Mutations in a minibinder designed against Arabidopsis EXL6

The target is Protein EXORDIUM-like 6 (EXL6) from Arabidopsis thaliana.

Target sequence: REPPSQIPNGTLDLSLLWYGQFTPTQKERVHDFIESLNFDAKEGLDPKVSAWWKVVESYQERFEVKDIYRQKKSNRTVAPRIKVKVVRSYVDEKMKYGKELTMGNGEKLVETAIGNMSKVVPVVLLSAQVRAHGVGFCDGTCQHNALAKIKGQKEPRRYIMVSNPEVECPGECAWPFHTADKGPRGMTYQPASGEVGADALVIQLATGLADLATNPDLTKSLFKSETTPYNDDVKKNHESSSMYIVDPATKCTRVFGSGAFPGFTGRIRVDPITGGAFNSHGINHLKFLIPSIWDPKTKSCWTPM

Starting binder sequence: DKITVTVRVTDEGRTKTFKFTVDSPEEMREIMERIREIIEEMNPREVEITIHTSDPELAFMFALEMVEMFRRMGFTEIYIHYKITNGKLTVEVEGERD

Computed backbone of the complex, before any changes:
């Protein structure tokens, strides 16, 4: 039997687990970003965070097989919406497993985030004090999408783990709000929220959500080579006997606007009031800098500008 | 390598272009002052400032200075765009105001 989809009826229910200490700005920024994914009001300012999310949603056109869409036939359109909601937010400031997480302890946090909820996607957010081992943080990745076996459940559960890279590897995972490990020294932008750790966290969460939503079961048999992202470095982490799929947001890592190249974000805007760098708008006229995502229709990284 | 700076000021569909060639980074402050003077005198609604250089840190520092100038002058739309053409870096900073 195929496992049940974690995006049933076009809804992505998130269970957030905040591991360690976070500022109010970090928490607000993440919640505001998630709400902005759903925000498509006509009076909202363009380009919108939700326009970026629509590129993610367009991947559902490719997966009209039941693994993405559990409903048989519904009143769905060709490009169904994916509504994102936070249905639980749990805070562990005491860091039950300490500041050094093993893979096993990380999976126990996933279990805690899931609780008794059968259809949520757990998102474990790690504060700046925390190091998670075996995940590859600070070694080419700043967010982790994986499957965990949960005791008492017949199917493995998809989860996202997001590092807050302010202290451990800011040149890799807090760029462009911190000097990059590669590229021009001193090249940084101001975060629109005023906190590096808040806006960098949003970048990594956005990547994780996009990669999850475009490949929810971590399967390679669903994608063709012509639609596969160009990042060949990722193929080593997947089964050799199936088609390799490079996650669409990961393929566009460090691209924030048109004309990006190593060490440079591409075209971006600067808020004249705060000096913060951004490329999109969310709820309440909030400004976000979000990463690009591969658009298979144009065969390029989709950028807000 | 020479550093070139192009300033395009536009008002009501009419554009004027000013070009500067700089032999050293030390001359950049003088160019930034000249740009400020041009914008103050002409009071344009749109300004595009382009720097061509092989020094990306200089280009970025220049871009940030122009952004700060635009903010002080009341520009409400501010953009930064980097391009590489034939191995040479071009940085454009654009400002618009009413």
């Amino acid at each position: 039997r195929e496992p049940p989809s974690q995006i049933p009826n076009g809804t992505l229910d998130l269970s957030l687990l905040w591991y360690g200490q976070f500022t109010p700005t970090q928490k607000e920024r993440v919640h505001d970003f998630i709400e902005s994914l759903n925000f498509d009001a006509k009076e909202g300012l363009d380009p919108k965070v939700s326009a970026w999310w629509k590129v993610v949603e367009s991947y559902q056109e490719r997966f009209e097989v039941k693994d993405i869409y559990r409903q048989k036939k519904s009143n769905r359109t060709v490009a169904p919406r994916i509504k994102v909601k936070v249905v639980r937010s749990y805070v562990d400031e005491k860091m039950k497993y300490g500041k050094e997480l093993t893979m096993g302890n990380g999976e126990k946090l996933v279990e805690t985030a899931i609780g008794n909820m059968s259809k949520v996607v757990p998102v474990v957010l790690l504060s700046a004090q925390v190091r998670a081992h075996g995940v590859g943080f600070c070694d080419g990745t700043c967010q982790h999408n994986a499957l965990a076996k949960i005791k008492g459940q017949k199917e493995p559960r998809r989860y996202i783990m997001v590092s807050n890279p302010e202290v451990e590897c800011p040149g890799e995972c807090a760029w462009p709000f911190h000097t990059a490990d590669k590229g021009p020294r001193g090249m940084t932008y101001q975060p629109a929220s005023g906190e590096v750790g808040a806006d960098a966290l949003v970048i990594q969460l956005a990547t994780g959500l996009a990669d999850l939503a475009t490949n929810p079961d971590l399967t390679k048999s669903l994608f063709k080579s012509e639609t596969t992202p160009y990042n060949d470095d990722v193929k080593k982490n997947h089964e050799s006997s199936s088609m390799y799929i490079v996650d669409p947001a990961t393929k566009c890592t460090r691209v924030f606007g048109s004309g990006a190249f190593p060490g440079f974000t591409g075209r971006i805007r600067v808020d004249p009031i705060t000096g913060g760098a951004f490329n999109s708008h969310g709820i309440n006229h909030l400004k976000f800098l979000i990463p690009s995502i591969w658009d298979p229709k144009t065969k390029s990284c989709w950028t807000p500008m | 390598d020479k550093i070139t700076v192009t300033v395009r000021v536009t008002d009501e569909g009419r554009t004027k272009t000013f070009k500067f060639t700089v032999d050293s980074p030390e001359e950049m402050r003088e160019i930034m002052e000249r740009i400020r003077e041009i914008i103050e005198e002409m009071n344009p609604r749109e300004v595009e400032i382009t720097i061509h250089t092989s020094d990306p840190e200089l280009a970025f520092m220049f871009a940030l200075e122009m952004v700060e100038m635009f903010r002080r002058m009341g520009f409400t739309e501010i953009y930064i765009h980097y391009k590489i053409t034939n191995g040479k870096l071009t940085v454009e900073v654009e400002g618009e105001r009413d």

All structures and binding effects described here are computational predictions, with no experimental measurement behind them.

(1) Binder isoleucine 78 is mutated to phenylalanine and lysine 83 to valine, both in strand 4. Ile78 forms a backbone hydrogen bond with target Val270 and packs against Val270 and Pro272, while Lys83 only grazes target Phe261. This variant is predicted to be a far weaker binder than the starting design, which remains the incumbent. The model cannot place it reliably on the target. A phenyl ring may be too bulky where the two backbones pair, but the mutations are not tested separately.

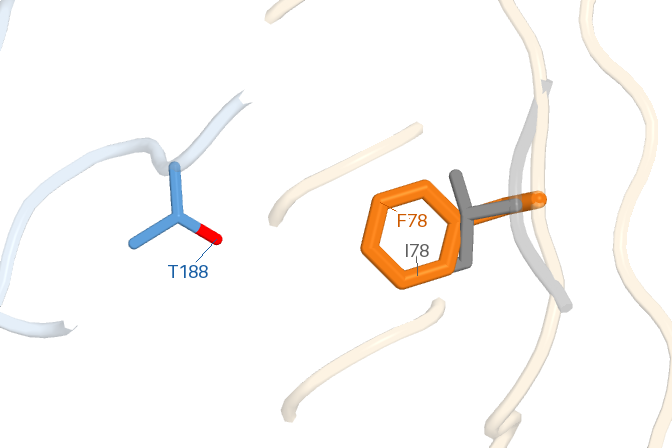
Isoleucine 78 to phenylalanine, with the old binder superposed on the new pose, showing the old side chain in gray, the new one in orange and target Thr188 in blue. These views use one predicted model apiece and draw its polar contacts as dashes; the description keeps to bonds found in a majority of the models.

(2) Methionine 61 in binder helix 2 is mutated to lysine, and tyrosine 82 in strand 4 to isoleucine. Met61 has no persistent target contact, whereas Tyr82 lies against target Met187 and Phe264 and hydrogen-bonds to Tyr189. The pair counts as a predicted winner for binding and is carried forward. Lys61 stays off the target, and Ile82 keeps only the Phe264 contact. Binder His81 gains packing against target Gly266, while binder Glu57 loses its hydrogen bond to the backbone of target Arg185. A compact, strand-favoring side chain may suit this hydrophobic patch better than tyrosine, although Lys61 could also contribute.

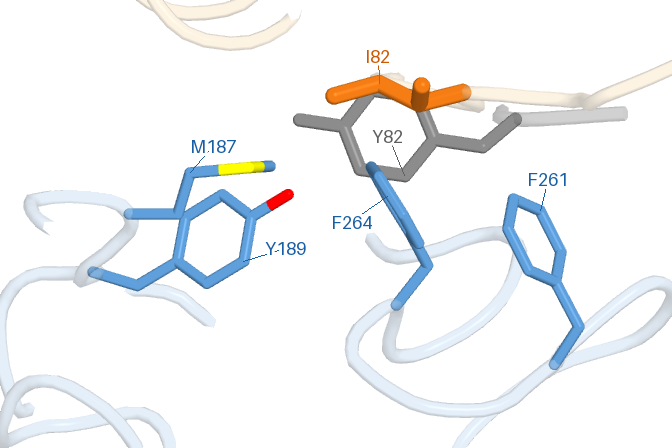
Tyrosine 82 to isoleucine, with target Met187, Tyr189, Phe261 and Phe264.

(3) Glutamate 77 in binder strand 4 is mutated to tyrosine, and leucine 89 in strand 5 to asparagine. In the incumbent, Glu77 lightly touches target Arg269 and Leu89 rests on target Phe264. These mutations are expected to make the binder far looser, and the incumbent stands. No dependable bound structure emerges. Removing a negative charge near an arginine and putting a polar amide beside an aromatic ring are both plausible causes.

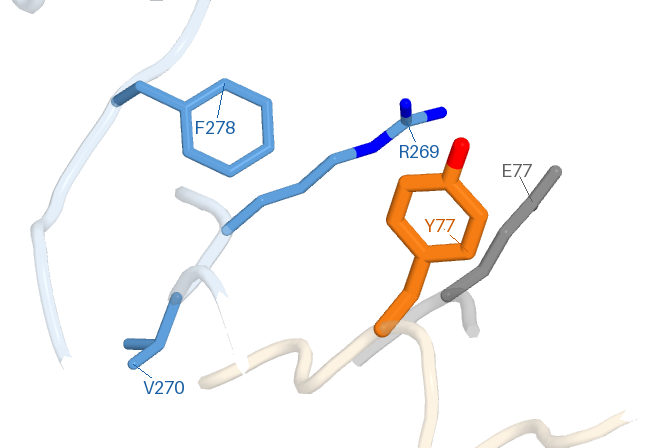
Glutamate 77 to tyrosine, with target Arg269, Val270 and Phe278.

(4) Leucine 64 is mutated to methionine and glutamate 65 to isoleucine, both in binder helix 2. Neither original residue contacts the target consistently. The resulting binder is computed to be slightly tighter and becomes the incumbent. Met64 packs against target Tyr189, while Ile65 remains outside the interface. A flexible thioether can settle well against an aromatic ring, but the small gain cannot be assigned to either mutation.

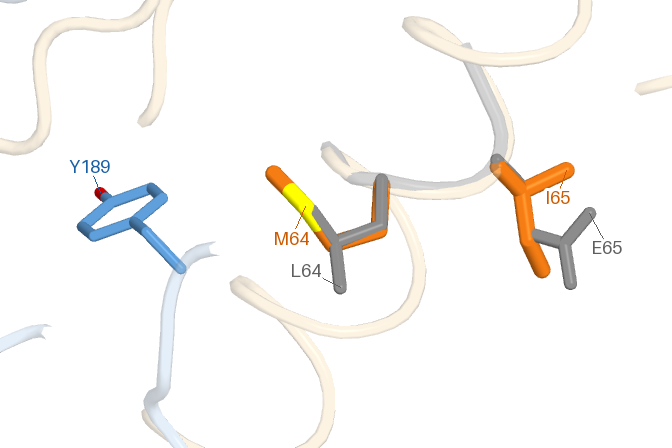
Leucine 64 to methionine and glutamate 65 to isoleucine, with target Tyr189.

(5) Tyrosine 79 in binder strand 4 is mutated to leucine. The tyrosine lies against target Arg267, Arg269 and Met305. This mutation would seem to leave predicted affinity about where it was, so the incumbent keeps Tyr79. Leu79 still reaches target Arg267 and Met305, but not Arg269. Binder His81 also loses contact with target Gly266, and binder Glu94 loses its salt bridge to target Arg267. These interactions may add little, or their loss may be offset in a way the contacts do not reveal.

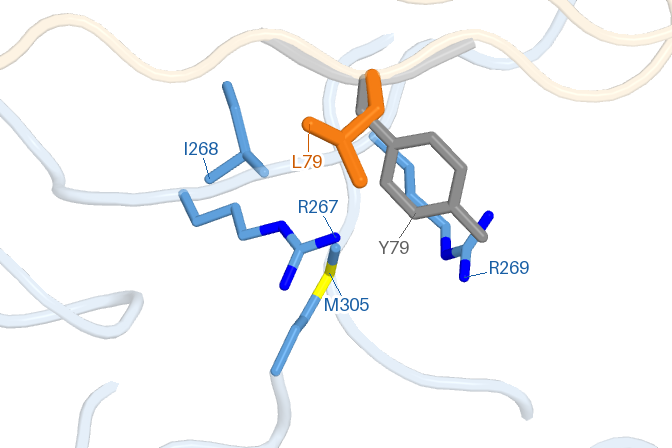
Tyrosine 79 to leucine, with target Arg267, Ile268, Arg269 and Met305.

(6) Two reversions are made in binder helix 2, lysine 61 to methionine and methionine 64 to leucine. Lys61 has no lasting target contact, and Met64 touches target Tyr189. Following these mutations, the modelled complex shows essentially unchanged binding, and the incumbent is retained. Met61 stays off the target, while Leu64 now packs against Tyr189 as the methionine did. Either hydrophobic residue apparently serves at position 64, and Lys61 looks less likely to account for the gain in variant 2.

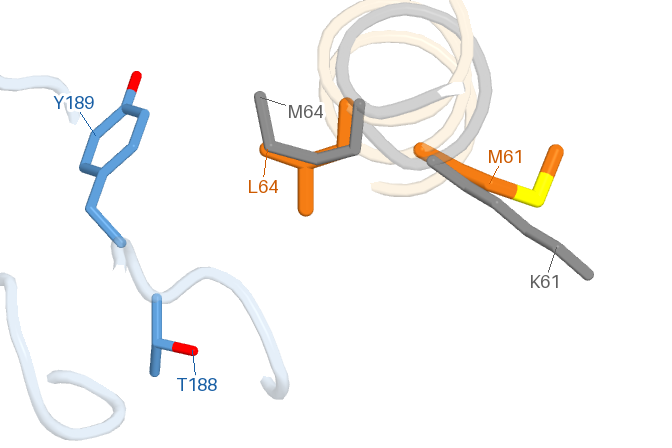
Methionine 64 to leucine and lysine 61 to methionine, with target Thr188 and Tyr189.

(7) Phenylalanine 60 and lysine 61 in binder helix 2 are each mutated to methionine. Phe60 lies along target loop residues Met187, Thr188 and Tyr189, while Lys61 has no regular partner on the target. This variant is predicted to bind about as well as the incumbent and is not adopted. Met60 retains Met187 and Tyr189 but loses Thr188, and Met61 brushes Met187. In this setting, methionine seems to supply enough nonpolar surface to stand in for the ring.

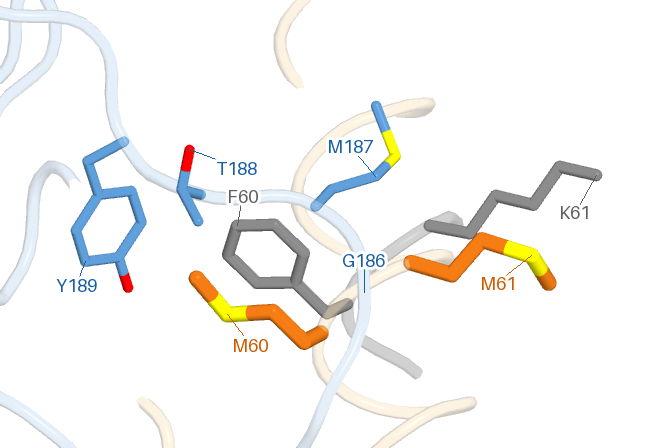
Phenylalanine 60 to methionine and lysine 61 to methionine, with target Gly186, Met187, Thr188 and Tyr189.

(8) Isoleucine 65 in binder helix 2, which makes no sustained target contact, is returned to glutamate. The mutation can be called neutral for predicted binding, and Ile65 stays in the incumbent. Glu65 does not engage the target either, although binder Ile82 picks up contact with target Met187. Position 65 probably accepts both charged and hydrophobic residues because it lies away from the interface.

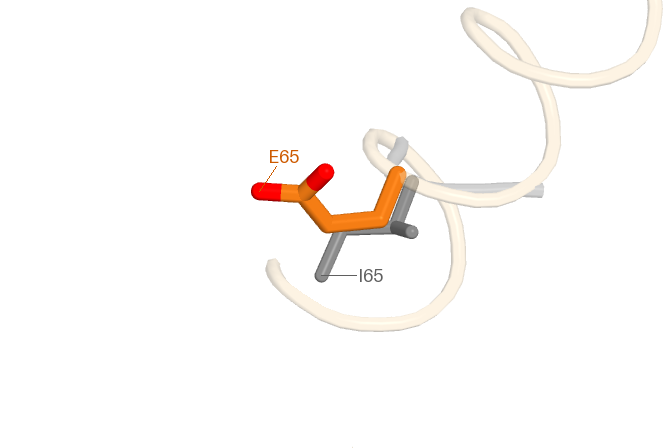
Isoleucine 65 to glutamate, with no target residue near enough to draw.

(9) Valine 67 in binder helix 2 is mutated to alanine. The valine packs against target Val270. The mutation is expected to make the binder tighter, and this variant becomes the incumbent. Ala67 only just reaches Val270. Elsewhere, binder Pro56 gains packing against target Phe264, and binder His81 loses contact with target Gly266. Less bulk here may let the helix sit more comfortably against the target, which would fit the added contact at Pro56.

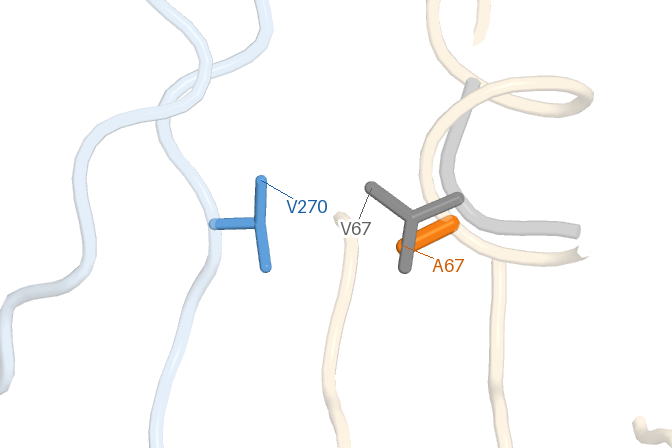
Valine 67 to alanine, with target Val270.

(10) Binder phenylalanine 60 and lysine 61 are each mutated to methionine, and isoleucine 82 to tyrosine. Phe60 covers target Met187, Thr188 and Tyr189, Lys61 has no stable contact, and Ile82 touches target Phe264. The resulting binder is computed to be far looser than the incumbent and is set aside. Met60 and Met61 both pack only against target Met187, while Tyr82 meets target Phe261 and Phe264. Binder Leu89 shifts from Phe261 to Phe264, and binder Pro56 loses Phe264. Since the methionines are tolerated in variant 7, the tyrosine is the leading suspect, perhaps acting together with them or with Ala67.

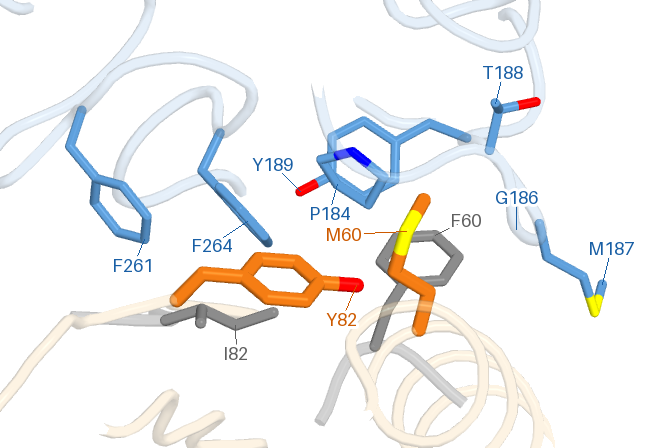
Phenylalanine 60 to methionine and isoleucine 82 to tyrosine, with target residues including Met187, Tyr189, Phe261 and Phe264.

(11) Binder phenylalanine 60 is mutated to methionine, alanine 67 to valine and isoleucine 82 to tyrosine. On the target, Phe60 spans Met187 to Tyr189, Ala67 grazes Val270 and Ile82 contacts Phe264. The combination would seem to leave predicted affinity far lower, and the incumbent stands. Met60 now touches target Gly186 and Met187, Val67 presses against Val270, and Tyr82 meets Met187 and Phe264. Binder His81 regains target Gly266, but the salt bridge from binder Glu77 to target Arg269 disappears, and binder Pro56 and Leu89 change as in variant 10. Added bulk at positions 67 and 82 may unsettle the neighboring contacts.

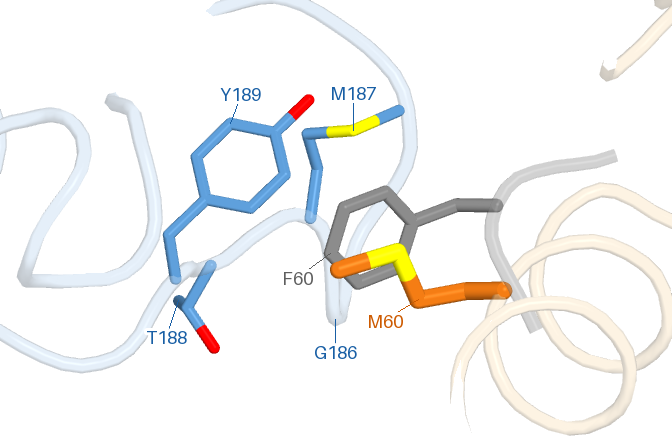
Phenylalanine 60 to methionine, with target Gly186, Met187, Thr188 and Tyr189.

(12) In binder helix 2, phenylalanine 60 is mutated to methionine, isoleucine 65 to glutamate and alanine 67 to valine. Phe60 rests on target Met187 to Tyr189, Ile65 is off the interface, and Ala67 lightly touches target Val270. Following these mutations, the modelled complex shows impaired binding, so none is kept. Met60 contacts only Met187, Glu65 finds no partner, and Val67 packs against Val270. Binder Pro56 again loses target Phe264. Undoing the gain of variant 9 could suffice to explain the decline, though reduced coverage of the target loop may contribute.

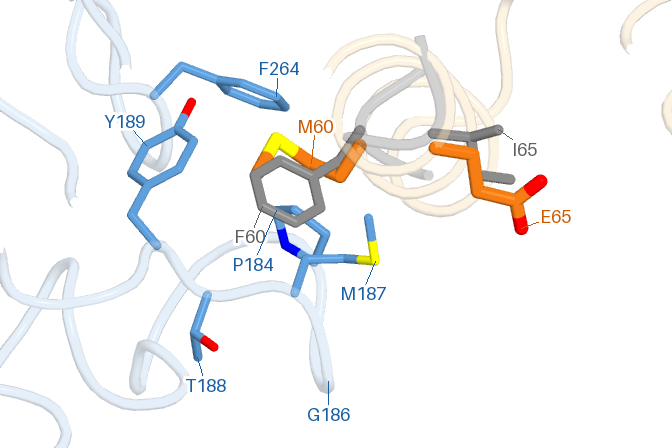
Phenylalanine 60 to methionine and isoleucine 65 to glutamate, with target residues including Met187, Thr188, Tyr189 and Phe264.

(13) Glutamate 57 in binder helix 2 is mutated to serine, and isoleucine 82 in strand 4 to valine. Glu57 makes marginal contact with target Pro184 and Arg185, and Ile82 sits against target Phe264. This variant is predicted to be a weaker binder than the incumbent and does not replace it. Ser57 brushes only Arg185, and Val82 still touches Phe264. Binder Pro56 loses that same phenylalanine, and binder Glu77 loses its salt bridge to target Arg269. Valine may be too short to fill the site, but its effect cannot be separated from that of the serine.

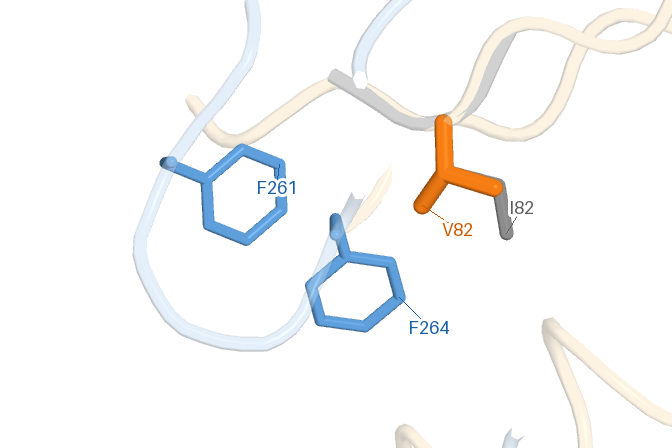
Isoleucine 82 to valine, with target Phe261 and Phe264.

(14) Binder lysine 61 is mutated to methionine, alanine 67 to valine and isoleucine 82 to tyrosine. Lys61 has no persistent contact, Ala67 skims target Val270, and Ile82 packs against target Phe264. The set counts as a predicted loser for binding, and the incumbent is retained. Met61 stays off the target, Val67 packs against Val270, and Tyr82 spreads over target Met187, Phe261 and Phe264. Binder Leu89 also gains Phe264. These broader contacts do not explain the decline, but the result agrees with variants 2 and 9, whose mutations it reverses.

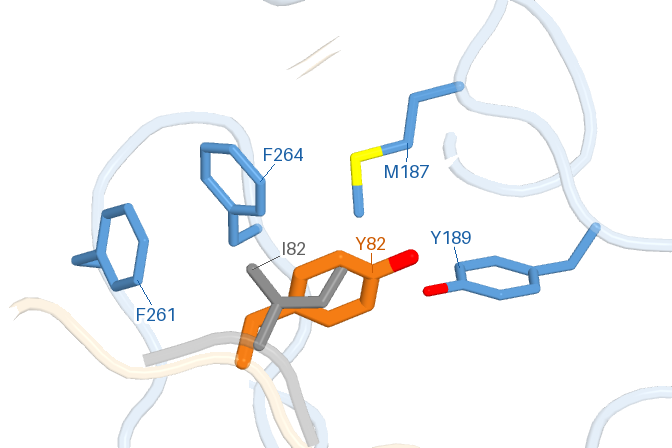
Isoleucine 82 to tyrosine, with target Met187, Tyr189, Phe261 and Phe264.

The best design overall is variant 9, which carries methionine 61 to lysine, leucine 64 to methionine, glutamate 65 to isoleucine, valine 67 to alanine and tyrosine 82 to isoleucine. It is predicted to bind far better than the starting design, and its interface is modelled with confidence.

Final binder sequence: DKITVTVRVTDEGRTKTFKFTVDSPEEMREIMERIREIIEEMNPREVEITIHTSDPELAFKFAMIMAEMFRRMGFTEIYIHIKITNGKLTVEVEGERD

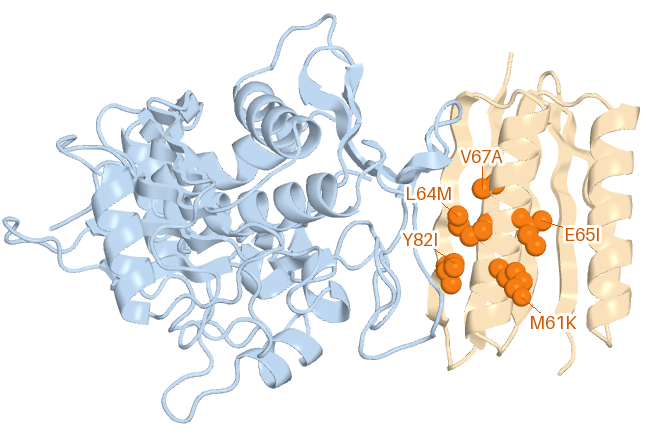
The whole final complex, with the target in pale blue, the binder in pale orange and the side chains that differ from the start as orange spheres.

The predictions favor a binder whose strand 4 pairs with a target strand, through backbone hydrogen bonds from binder Ile78 and Ile80 to target Val270 and Ile268, respectively. Around this pairing, binder Glu77 and Glu94 form salt bridges with target Arg269 and Arg267. Binder Arg71 hydrogen-bonds to the target backbone at Pro272 and Ile273, and binder His81 does so at Ser258, although neither is varied here. Binder position 79 accepts tyrosine or leucine.

At the hydrophobic contacts, the predictions favor fit over bulk. The clearest case is alanine at binder position 67, opposite target Val270. Isoleucine appears best at position 82, where it joins binder Pro56 against target Phe264, while binder Ile84 and Leu89 cover target Phe261. Binder Phe60 spans the target loop from Met187 to Tyr189, supported by methionine or leucine at 64. Positions 61 and 65 seem to matter little.

The predictions argue against valine at binder position 67 and, on the evidence of combined mutations, against tyrosine at 82, especially alongside methionine at 60. They also disfavor binder Phe78 with Val83, Tyr77 with Asn89, and Ser57 with Val82, without showing which member of each pair is responsible.